# Reshaping a nanobody against a Cryobacterium oxidoreductase

The starting design was a nanobody (VHH) that sat with all three CDR loops against a deazaflavin-dependent oxidoreductase of the nitroreductase family, from Cryobacterium. Nothing here was measured: all structures and effects on binding were predicted by a model.

Target sequence: MSDFNEQIISEFRENNGHVTTAGFGSNLVLLHTTGARTGAERVSPVMSIRDGDAWLVVASAGGRPQHPAWYFNLLSHPETSIETPEGTVAVTATDLDGDEHARAWAKIIALAPGFAGYQERAVERRIPVLRLVRNA

Starting nanobody: QVQLVESGGGLVQVGGSLRLSCVVSGSLDVFYLLGWYRQAPGKRREMVADIDSFGETEYAGSVKGRFTISRDNAKKTSYLQMNNVKPEDTGVYYCRLFYASSYWGQGTQVTVSS

Computed backbone of the complex, before any changes:
């Protein structure tokens, strides 16, 4: 985790999810994951959009060749929590495929066009989108 | 209309330092990746370093430990700090933006002299 990420997390928590200094606004959640290999707890700021009562999160890693570590961690331990502007929510993650991925991807790039550029850069992988659903 | 302008190139002695800047102009959100690439005469353009919107970086092996990429989201600017430069660092350095599409700057010449 970079010093920049630590700054984002601190500002998120101090400002009810609004991150002005880094320019993200209210477009983030803080994703909690458990290390797939280590068991260590991690917090990652990620771009998120609402999809009905759920959240979509994008494993873009800036279009780099490898998925981000949090993607694998979340697949290994899909029941976790997210910090949102309105509070902490217990969720279960599903890795989208097929038409669900395509629909989610269209929503994401409509809001954040830069993700289309990330997919262009990621020639050898399709960028994953996960749907996070609030636990009962 | 997104535009990239590089600056800071020039002549630098072996072992010296130079700082390149890339300013992005235009209407865009924060979710973009900025990279630095370089091209020596007769060679392919190669990646040097990149930085995503969350500050995560990658470096080519040949520059790791000597070059540092950074960004200032408020100024829409990326910096490439080049330390301990070597003759093989000579080339035209291009800023590249990955946003809705991919964009290149016009390039800035870096020449490492003995």
């Amino acid at each position: 985790m970079s010093d920049f990420n630590e700054q984002i997390i601190s500002e998120f928590r101090e400002n009810n999810g609004h991150v002005t200094t880094a320019g993200f606004g209210s477009n983030l959640v803080l994703l909690h994951t458990t290390g797939a290999r280590t068991g260590a707890e991690r917090v990652s700021p990620v771009m998120s959009i609402r999809d009905g009562d759920a959240w979509l999160v994008v494993a873009s890693a800036g279009g780099r060749p490898q998925h981000p570590a949090w993607y694998f961690n979340l697949l290994s331990h899909p029941e976790t929590s997210i910090e949102t502007p309105e509070g902490t929510v217990a969720v279960t993650a599903t890795d989208l495929d097929g038409d669900e991925h395509a629909r989610a991807w269209a929503k994401i790039i409509a809001l954040a066009p830069g993700f289309a550029g990330y997919q262009e850069r990621a020639v050898e992988r399709r960028i994953p989108v996960l749907r996070l659903v609030r636990n009962a | 209309q997104v535009q990239l302008v590089e600056s800071g190139g020039g002549l630098v002695q072996v072992g010296g330092s130079l700082r390149l800047s890339c300013v992005v102009s235009g209407s865009l959100d924060v979710f973009y990746l900025l990279g630095w690439y370089r091209q020596a005469p007769g060679k392919r353009r190669e990646m040097v370093a990149d930085i995503d919107s969350f500050g995560e970086t990658e470096y080519a092996g040949s520059v790791k430990g000597r070059f540092t990429i950074s960004r200032d989201n408020a100024k829409k600017t990326s910096y490439l700090q080049m330390n301990n430069v070597k003759p093989e660092d000579t080339g035209v350095y291009y800023c590249r933006l990955f946003y809705a599409s991919s964009y290149w700057g016009q390039g800035t010449q870096v020449t490492v002299s003995s």

Numbering is sequential along each chain and follows no antibody scheme.

The nanobody's Phe31 (CDR1) and Phe54 (CDR2) covered a hydrophobic target patch formed by Phe24, Leu28, Pro45, Val46, Met47 and Phe115. Its Asp50 and Asp52 (CDR2) formed salt bridges with target Arg64, and Asp50 also paired with target Arg121. CDR3 lay along the target helix spanning Pro113 to Arg121, where Tyr118 hydrogen-bonded to the backbone of nanobody Tyr32.

Every replacement was made in the nanobody, and each variant was built from and compared with the running best.

## F54S

F54S, in CDR2, was predicted to weaken binding. The phenyl ring had rested against target Phe24, Leu28, Pro45 and Val46, whereas serine only grazed target Phe4 and Asn5. Neighbouring packing also loosened, although nanobody Ser53 gained a hydrogen bond to target Tyr118. A small polar side chain probably left too much of the hydrophobic patch uncovered. The starting design remained the running best.

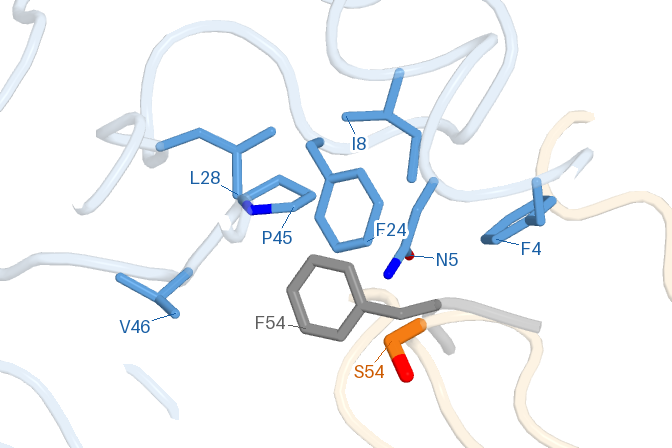
F54S is shown near target Phe24, Leu28, Pro45 and Val46, with the old side chain gray, the new one orange and target residues blue. Dashes in these pictures mark polar contacts in a single prediction; the text goes by what most predictions agree on, which may be fewer bonds.

## F31N + D50N + E56Y

With F31N + D50N + E56Y, the modelled interaction got stronger. In CDR1, Asn31 gave up target Phe24, Asn27 and Leu28, kept Met47 and Phe115, and reached Gly114 and Tyr118. Nearby, nanobody Asp29 gained a hydrogen bond to the backbone of target Gly114.

In CDR2, Asn50 lost the aspartate's salt bridges, and Tyr56 leaned on target Arg64 in place of the glutamate's hydrogen bonds to target Asn5 and Arg64. A better fit of CDR1 may have outweighed these losses, but the variant did not separate the replacements. All three were carried forward.

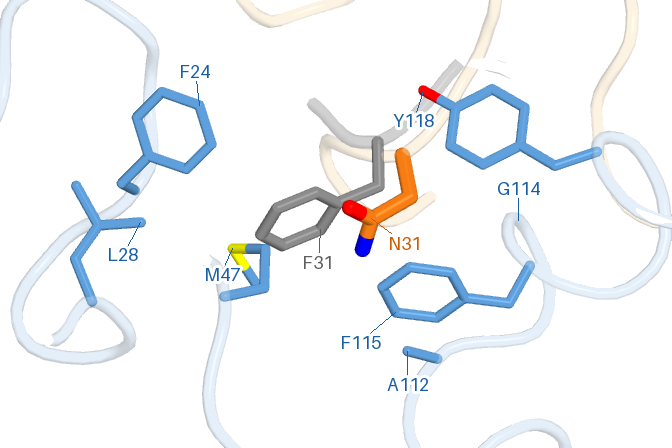
F31N is shown among target Phe24, Met47, Gly114, Phe115 and Tyr118.

## V30W + D52M

The calculation strongly disfavored V30W + D52M, and gave no reliable placement for the nanobody. Val30 in CDR1 had fitted against target Phe24 and Met47, while Asp52 in CDR2 had paired with target Arg64. Tryptophan may have been too bulky, and methionine cannot form a salt bridge; either could have been responsible. Neither was kept.

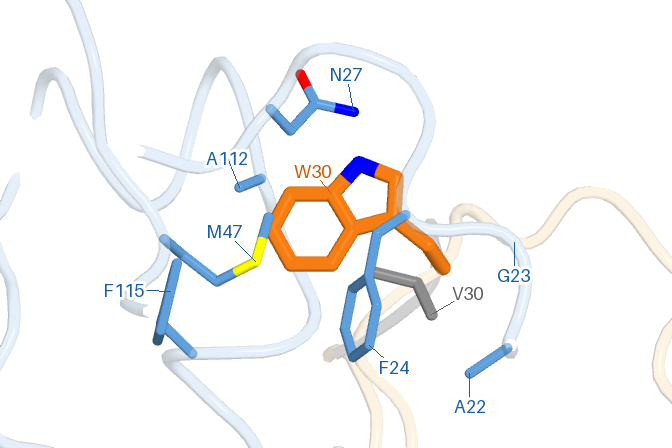
V30W is shown beside target Gly23, Phe24 and Met47.

## N31D + S53E + G55T

N31D + S53E + G55T was predicted to weaken binding greatly and was discarded. Its position on the target was uncertain, leaving only the old contacts as clues. Asn31 had met target Met47 and Phe115, Ser53 had touched target Phe24, and Gly55 had skimmed target Phe4. Negative charges beside these nonpolar groups were plausibly costly, and threonine may have restricted the CDR2 backbone.

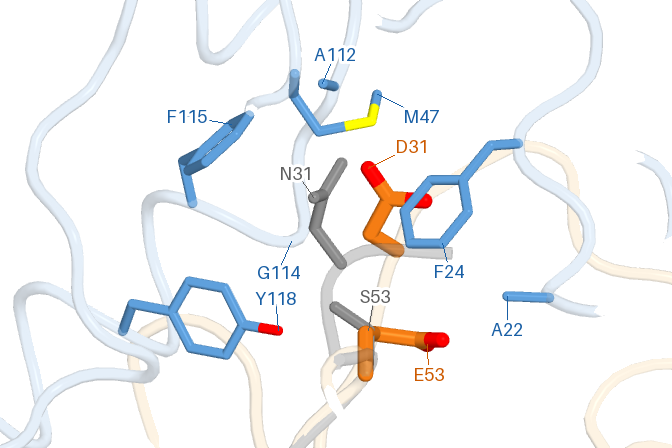
N31D and S53E are laid onto the earlier design's pose, near target Phe24, Met47, Phe115 and Tyr118.

## S53K

S53K alone made the modelled interaction much weaker, and Ser53 was retained. This small CDR2 residue had sat against target Phe24; with lysine, no dependable complex emerged. The site probably had little room for a long side chain whose charge needs water or an acidic partner.

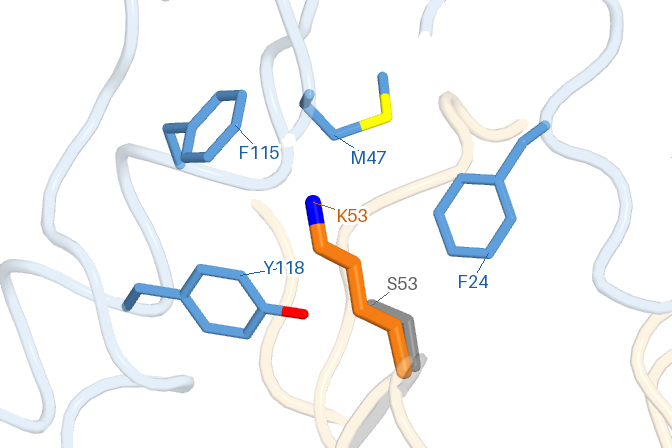
S53K is laid onto the earlier design's pose, beside target Phe24, Met47, Phe115 and Tyr118.

## N31D + S53D + F54W

N31D + S53D + F54W was heavily disfavored by the calculation, with no trustworthy binding geometry. The aspartates introduced charge at positions that had faced target Met47 and Phe24. Tryptophan enlarged a ring already surrounded by target Ile8, Phe24, Leu28 and the Pro45 to Met47 strand. Buried charge, crowding or both could explain the result, and the running best stood.

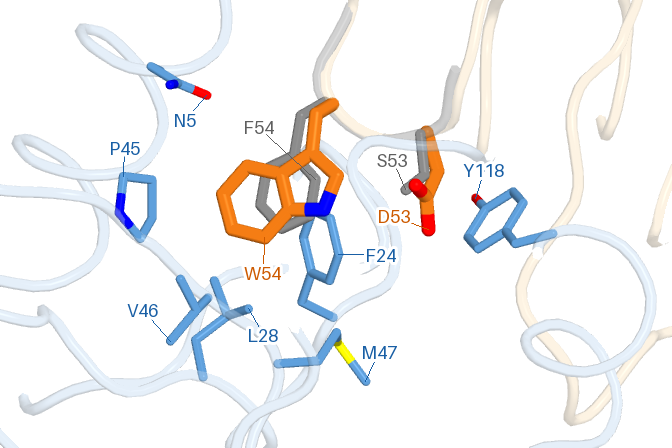
F54W and S53D are laid onto the earlier design's pose, near target Phe24, Leu28, Pro45 and Met47.

## N31F + L33E

For N31F + L33E, both in CDR1, predicted binding fell sharply, and the pair was dropped. The model could not settle where the nanobody sat. Leu33 had lain against target Arg121, so glutamate might seem a natural partner, but a salt bridge needs suitable geometry to repay the cost of shedding water. Its effect could not be separated from that of restoring Phe31.

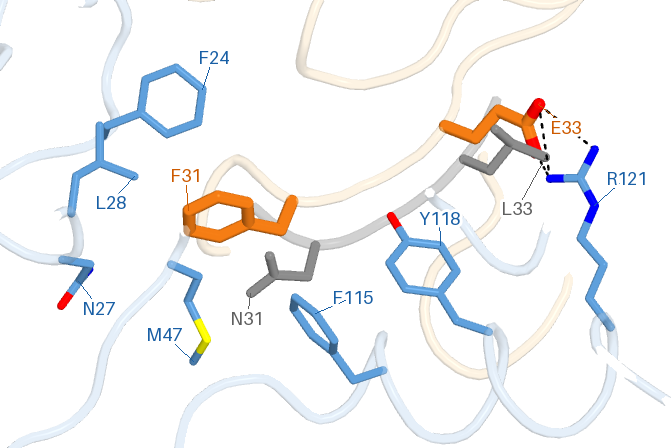
N31F and L33E are shown with target Phe24, Met47, Tyr118 and Arg121.

## Y56F

Y56F left predicted binding essentially unchanged. Both rings rested on target Arg64, which suggests that the hydroxyl of this CDR2 tyrosine contributed little. The running best kept Tyr56.

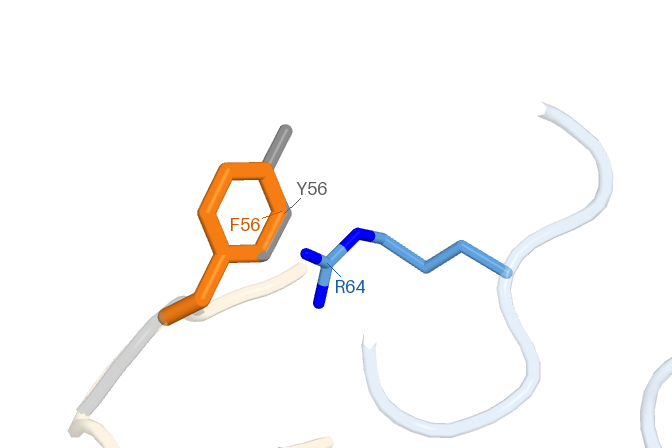
Y56F is shown next to target Arg64.

## L28I + F98W

L28I + F98W was predicted to strengthen binding, and became the running best. Nanobody position 28, in CDR1, had no lasting contact with the target before or after. In CDR3, Trp98 kept the contact with target Arg121 and extended to Glu120, as a broad indole can along the aliphatic stems of charged side chains.

Hydrogen bonds appeared between nanobody Asn31 and target Tyr118, and between the nanobody's Ser102 backbone and target Glu120, while Asp29 lost its bond to target Gly114. The contacts point toward tryptophan, but an effect of isoleucine on loop shape cannot be excluded.

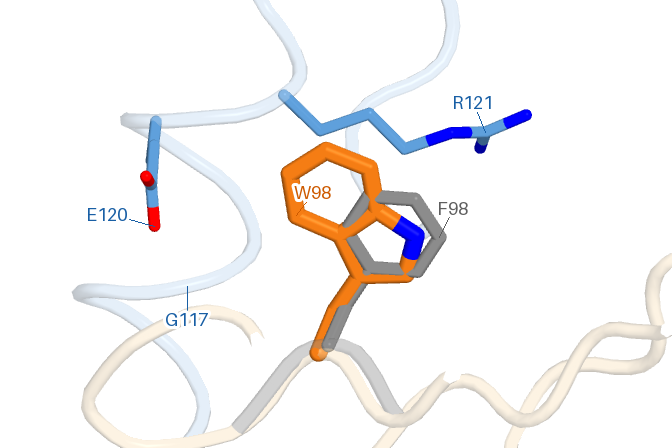
F98W is shown against target Gly117, Glu120 and Arg121.

## N31F + N50D + W98F

N31F + N50D + W98F restored three starting residues, and the modelled interaction got far weaker. Phe31 recovered target Phe24, Asn27 and Leu28, and Asp50 again bridged to target Arg64 and Arg121. However, Phe98 no longer reached target Glu120, and nanobody Glu58 lost its salt bridge to Arg121, perhaps through competition with Asp50. Attractive-looking contacts were thus no guarantee of a better prediction. The reversions were not kept.

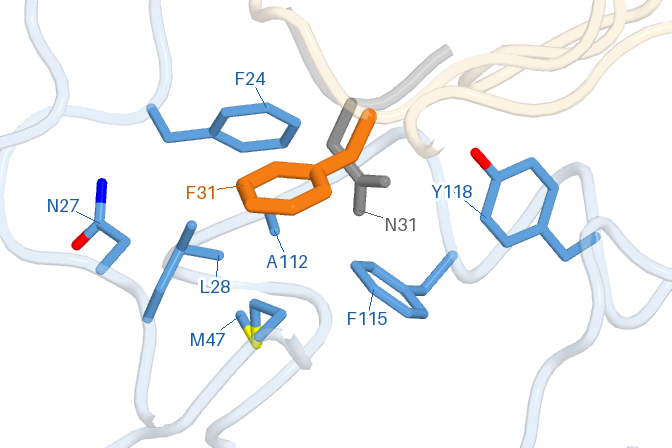
N31F is shown among target Phe24, Asn27, Leu28, Met47 and Phe115.

## D29E + L33A

The calculation disfavored the CDR1 pair D29E + L33A. The longer Glu29 reached target Ala112 and Pro113 and hydrogen-bonded to the Gly114 backbone. Alanine, though, lost most of Leu33's contact with target Arg121, and the backbone hydrogen bond between nanobody Tyr99 and target Gly117 disappeared. These losses along the helix may have outweighed the gains, and the running best was unchanged.

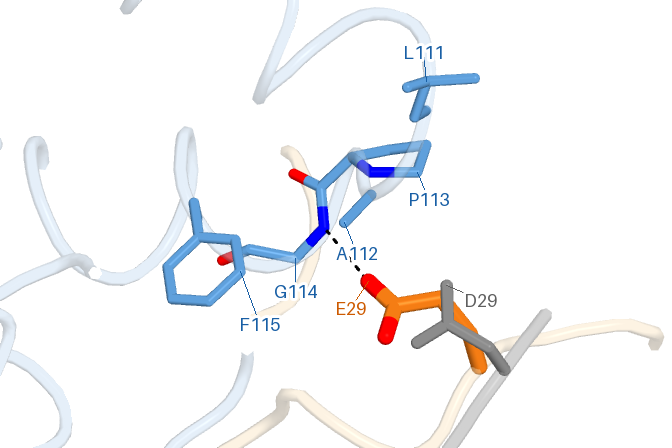
D29E is shown beside target Ala112, Pro113 and Gly114.

## G55R

G55R was favored by the calculation and was carried forward. Glycine at this CDR2 position had only brushed target Phe4, whereas arginine lay against it. No salt bridge appeared, so the benefit probably came from covering the aromatic ring, which suits arginine's long stem and flat, positively charged end.

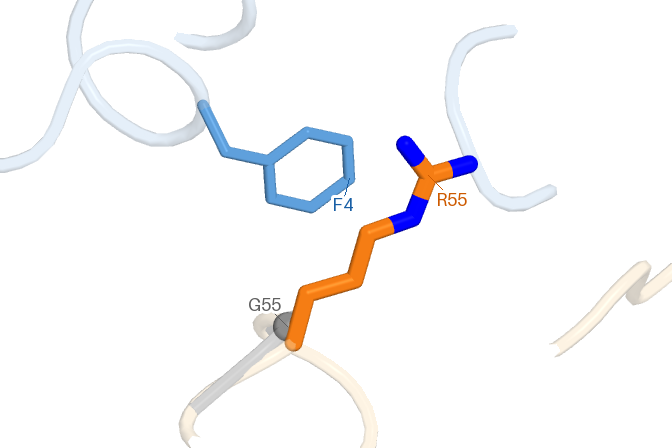
G55R is shown with target Phe4.

## E58Y + S101Y

A large loss of binding was predicted for E58Y + S101Y, and the arrangement of the complex became uncertain. Glu58 in CDR2 had touched target Arg64 and formed a salt bridge with Arg121, which tyrosine cannot do. Ser101 in CDR3 had scarcely reached target Glu120, and a ring there may have fitted poorly. Both replacements were rejected.

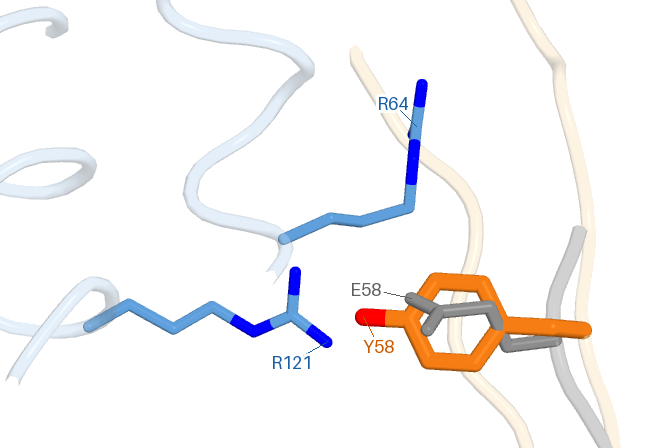
E58Y is laid onto the earlier design's pose, near target Arg64 and Arg121.

## N31D

On its own, N31D weakened the modelled interaction. Aspartate kept the hydrogen bond to target Tyr118 but lost contact with target Met47 and Phe115. Because the two side chains are nearly the same shape, the likely cause was negative charge at the edge of a hydrophobic surface. Asn31 stayed.

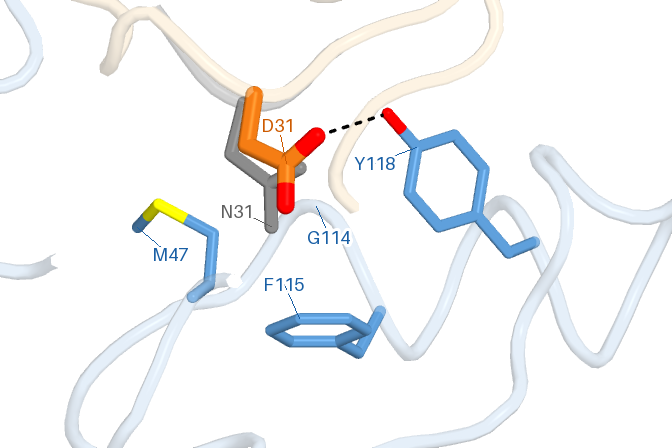
N31D is shown with target Met47, Gly114, Phe115 and Tyr118.

## N31F

The single replacement N31F was predicted to weaken binding and was not adopted. The ring added contacts with target Phe24, Asn27 and Leu28, but could not make asparagine's hydrogen bond to target Tyr118. The backbone bond from nanobody Ser102 to target Glu120 also vanished. Polar anchoring to the helix apparently mattered more here than extra hydrophobic coverage.

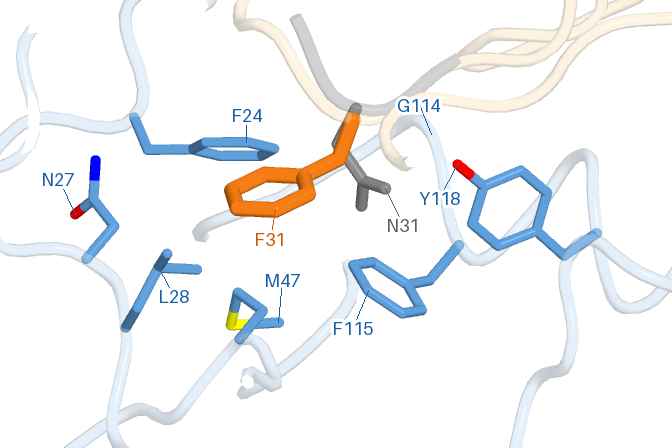
N31F is shown near target Phe24, Leu28, Met47, Phe115 and Tyr118.

## Y56T

With Y56T, the modelled interaction was about as strong as before. Threonine still touched target Arg64, so this contact did not appear to need an aromatic ring. Tyr56 remained in the running best.

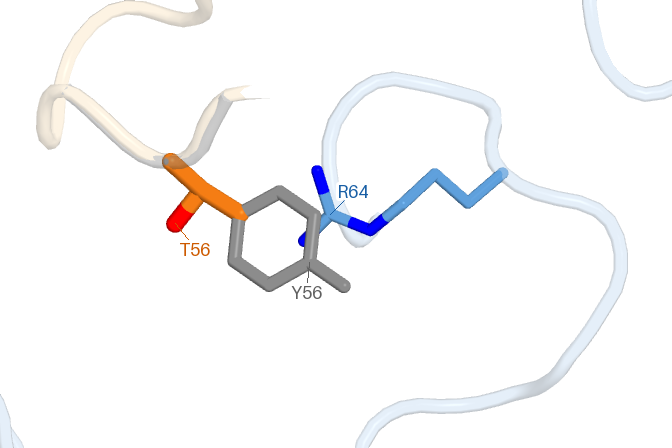
Y56T is shown beside target Arg64.

## S53G + Y56S

S53G + Y56S was strongly disfavored by the calculation and set aside, with no well-defined complex to inspect. Both CDR2 side chains shrank: Ser53 had contacted target Phe24, and Tyr56 target Arg64. Glycine may have loosened the loop, or serine may have been too small where threonine had sufficed.

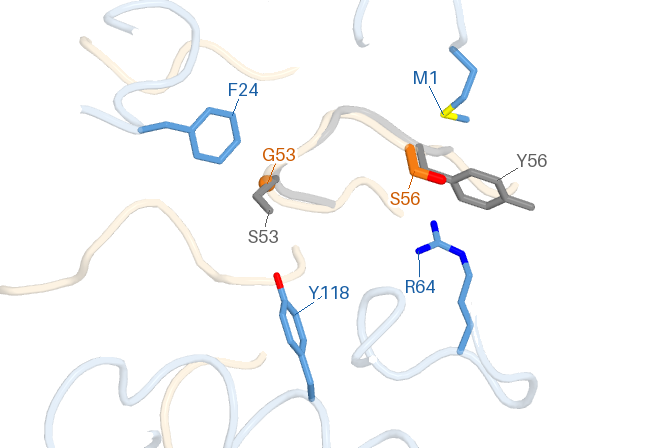
S53G and Y56S are shown with target Phe24, Arg64 and Tyr118.

## N31A + D52S + Y99M

N31A + D52S + Y99M changed every CDR and made the modelled interaction far weaker. The nanobody could no longer be placed reliably. Alanine removed the amide that had bonded to target Tyr118, serine removed the charge paired with target Arg64, and methionine replaced the ring beside target Pro113 and Gly114. Any of these could have contributed, and none was kept.

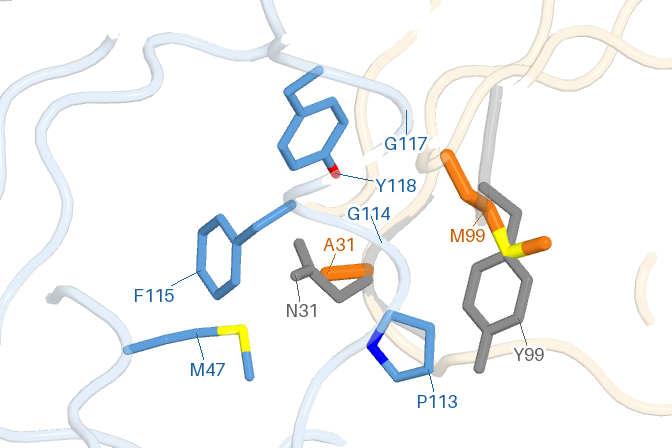
N31A and Y99M are laid onto the earlier design's pose, near target Met47, Pro113, Gly114 and Tyr118.

## The final design

The overall best carried L28I + F31N + D50N + G55R + E56Y + F98W. The calculation favored it far above the starting design and predicted its interface with confidence.

Final nanobody: QVQLVESGGGLVQVGGSLRLSCVVSGSIDVNYLLGWYRQAPGKRREMVANIDSFRYTEYAGSVKGRFTISRDNAKKTSYLQMNNVKPEDTGVYYCRLWYASSYWGQGTQVTVSS

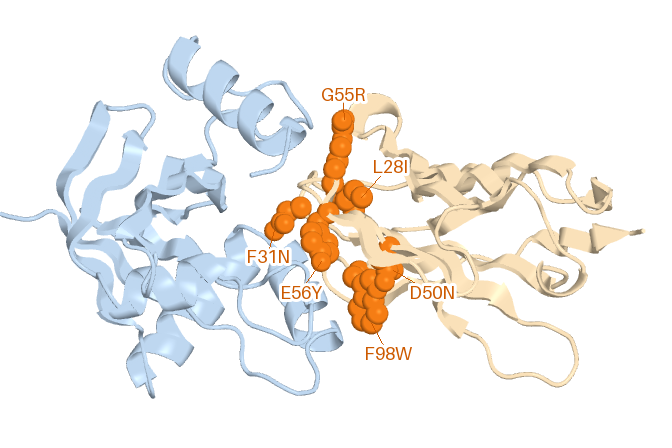
The whole final complex is shown with the target pale blue, the nanobody pale orange and the side chains that differ from the start as orange spheres.

## What this target wants from a binder

On the hydrophobic patch around target Phe24, the predictions favor phenylalanine at nanobody position 54, with compact Val30 and Ser53 nearby and Arg55 reaching target Phe4. At position 31, between this patch and the helix, they favor neutral asparagine, able to bond to target Tyr118, over either aspartate or phenylalanine.

Along the target helix, the favored design used Leu33, Trp98 and Tyr99 for packing, supported by backbone hydrogen bonds. Its Asp52 and Glu58 paired with target Arg64 and Arg121, while position 50 could be neutral. These assignments are less certain, because those positions changed only in combination. Position 56 accepted tyrosine, phenylalanine or threonine about equally.

The predictions argue against serine at 54, negative charge at 31 and lysine at 53. More tentatively, they also discourage acids or glycine at 53, a bulky ring at 30, and the loss of Leu33, Asp52 or Glu58.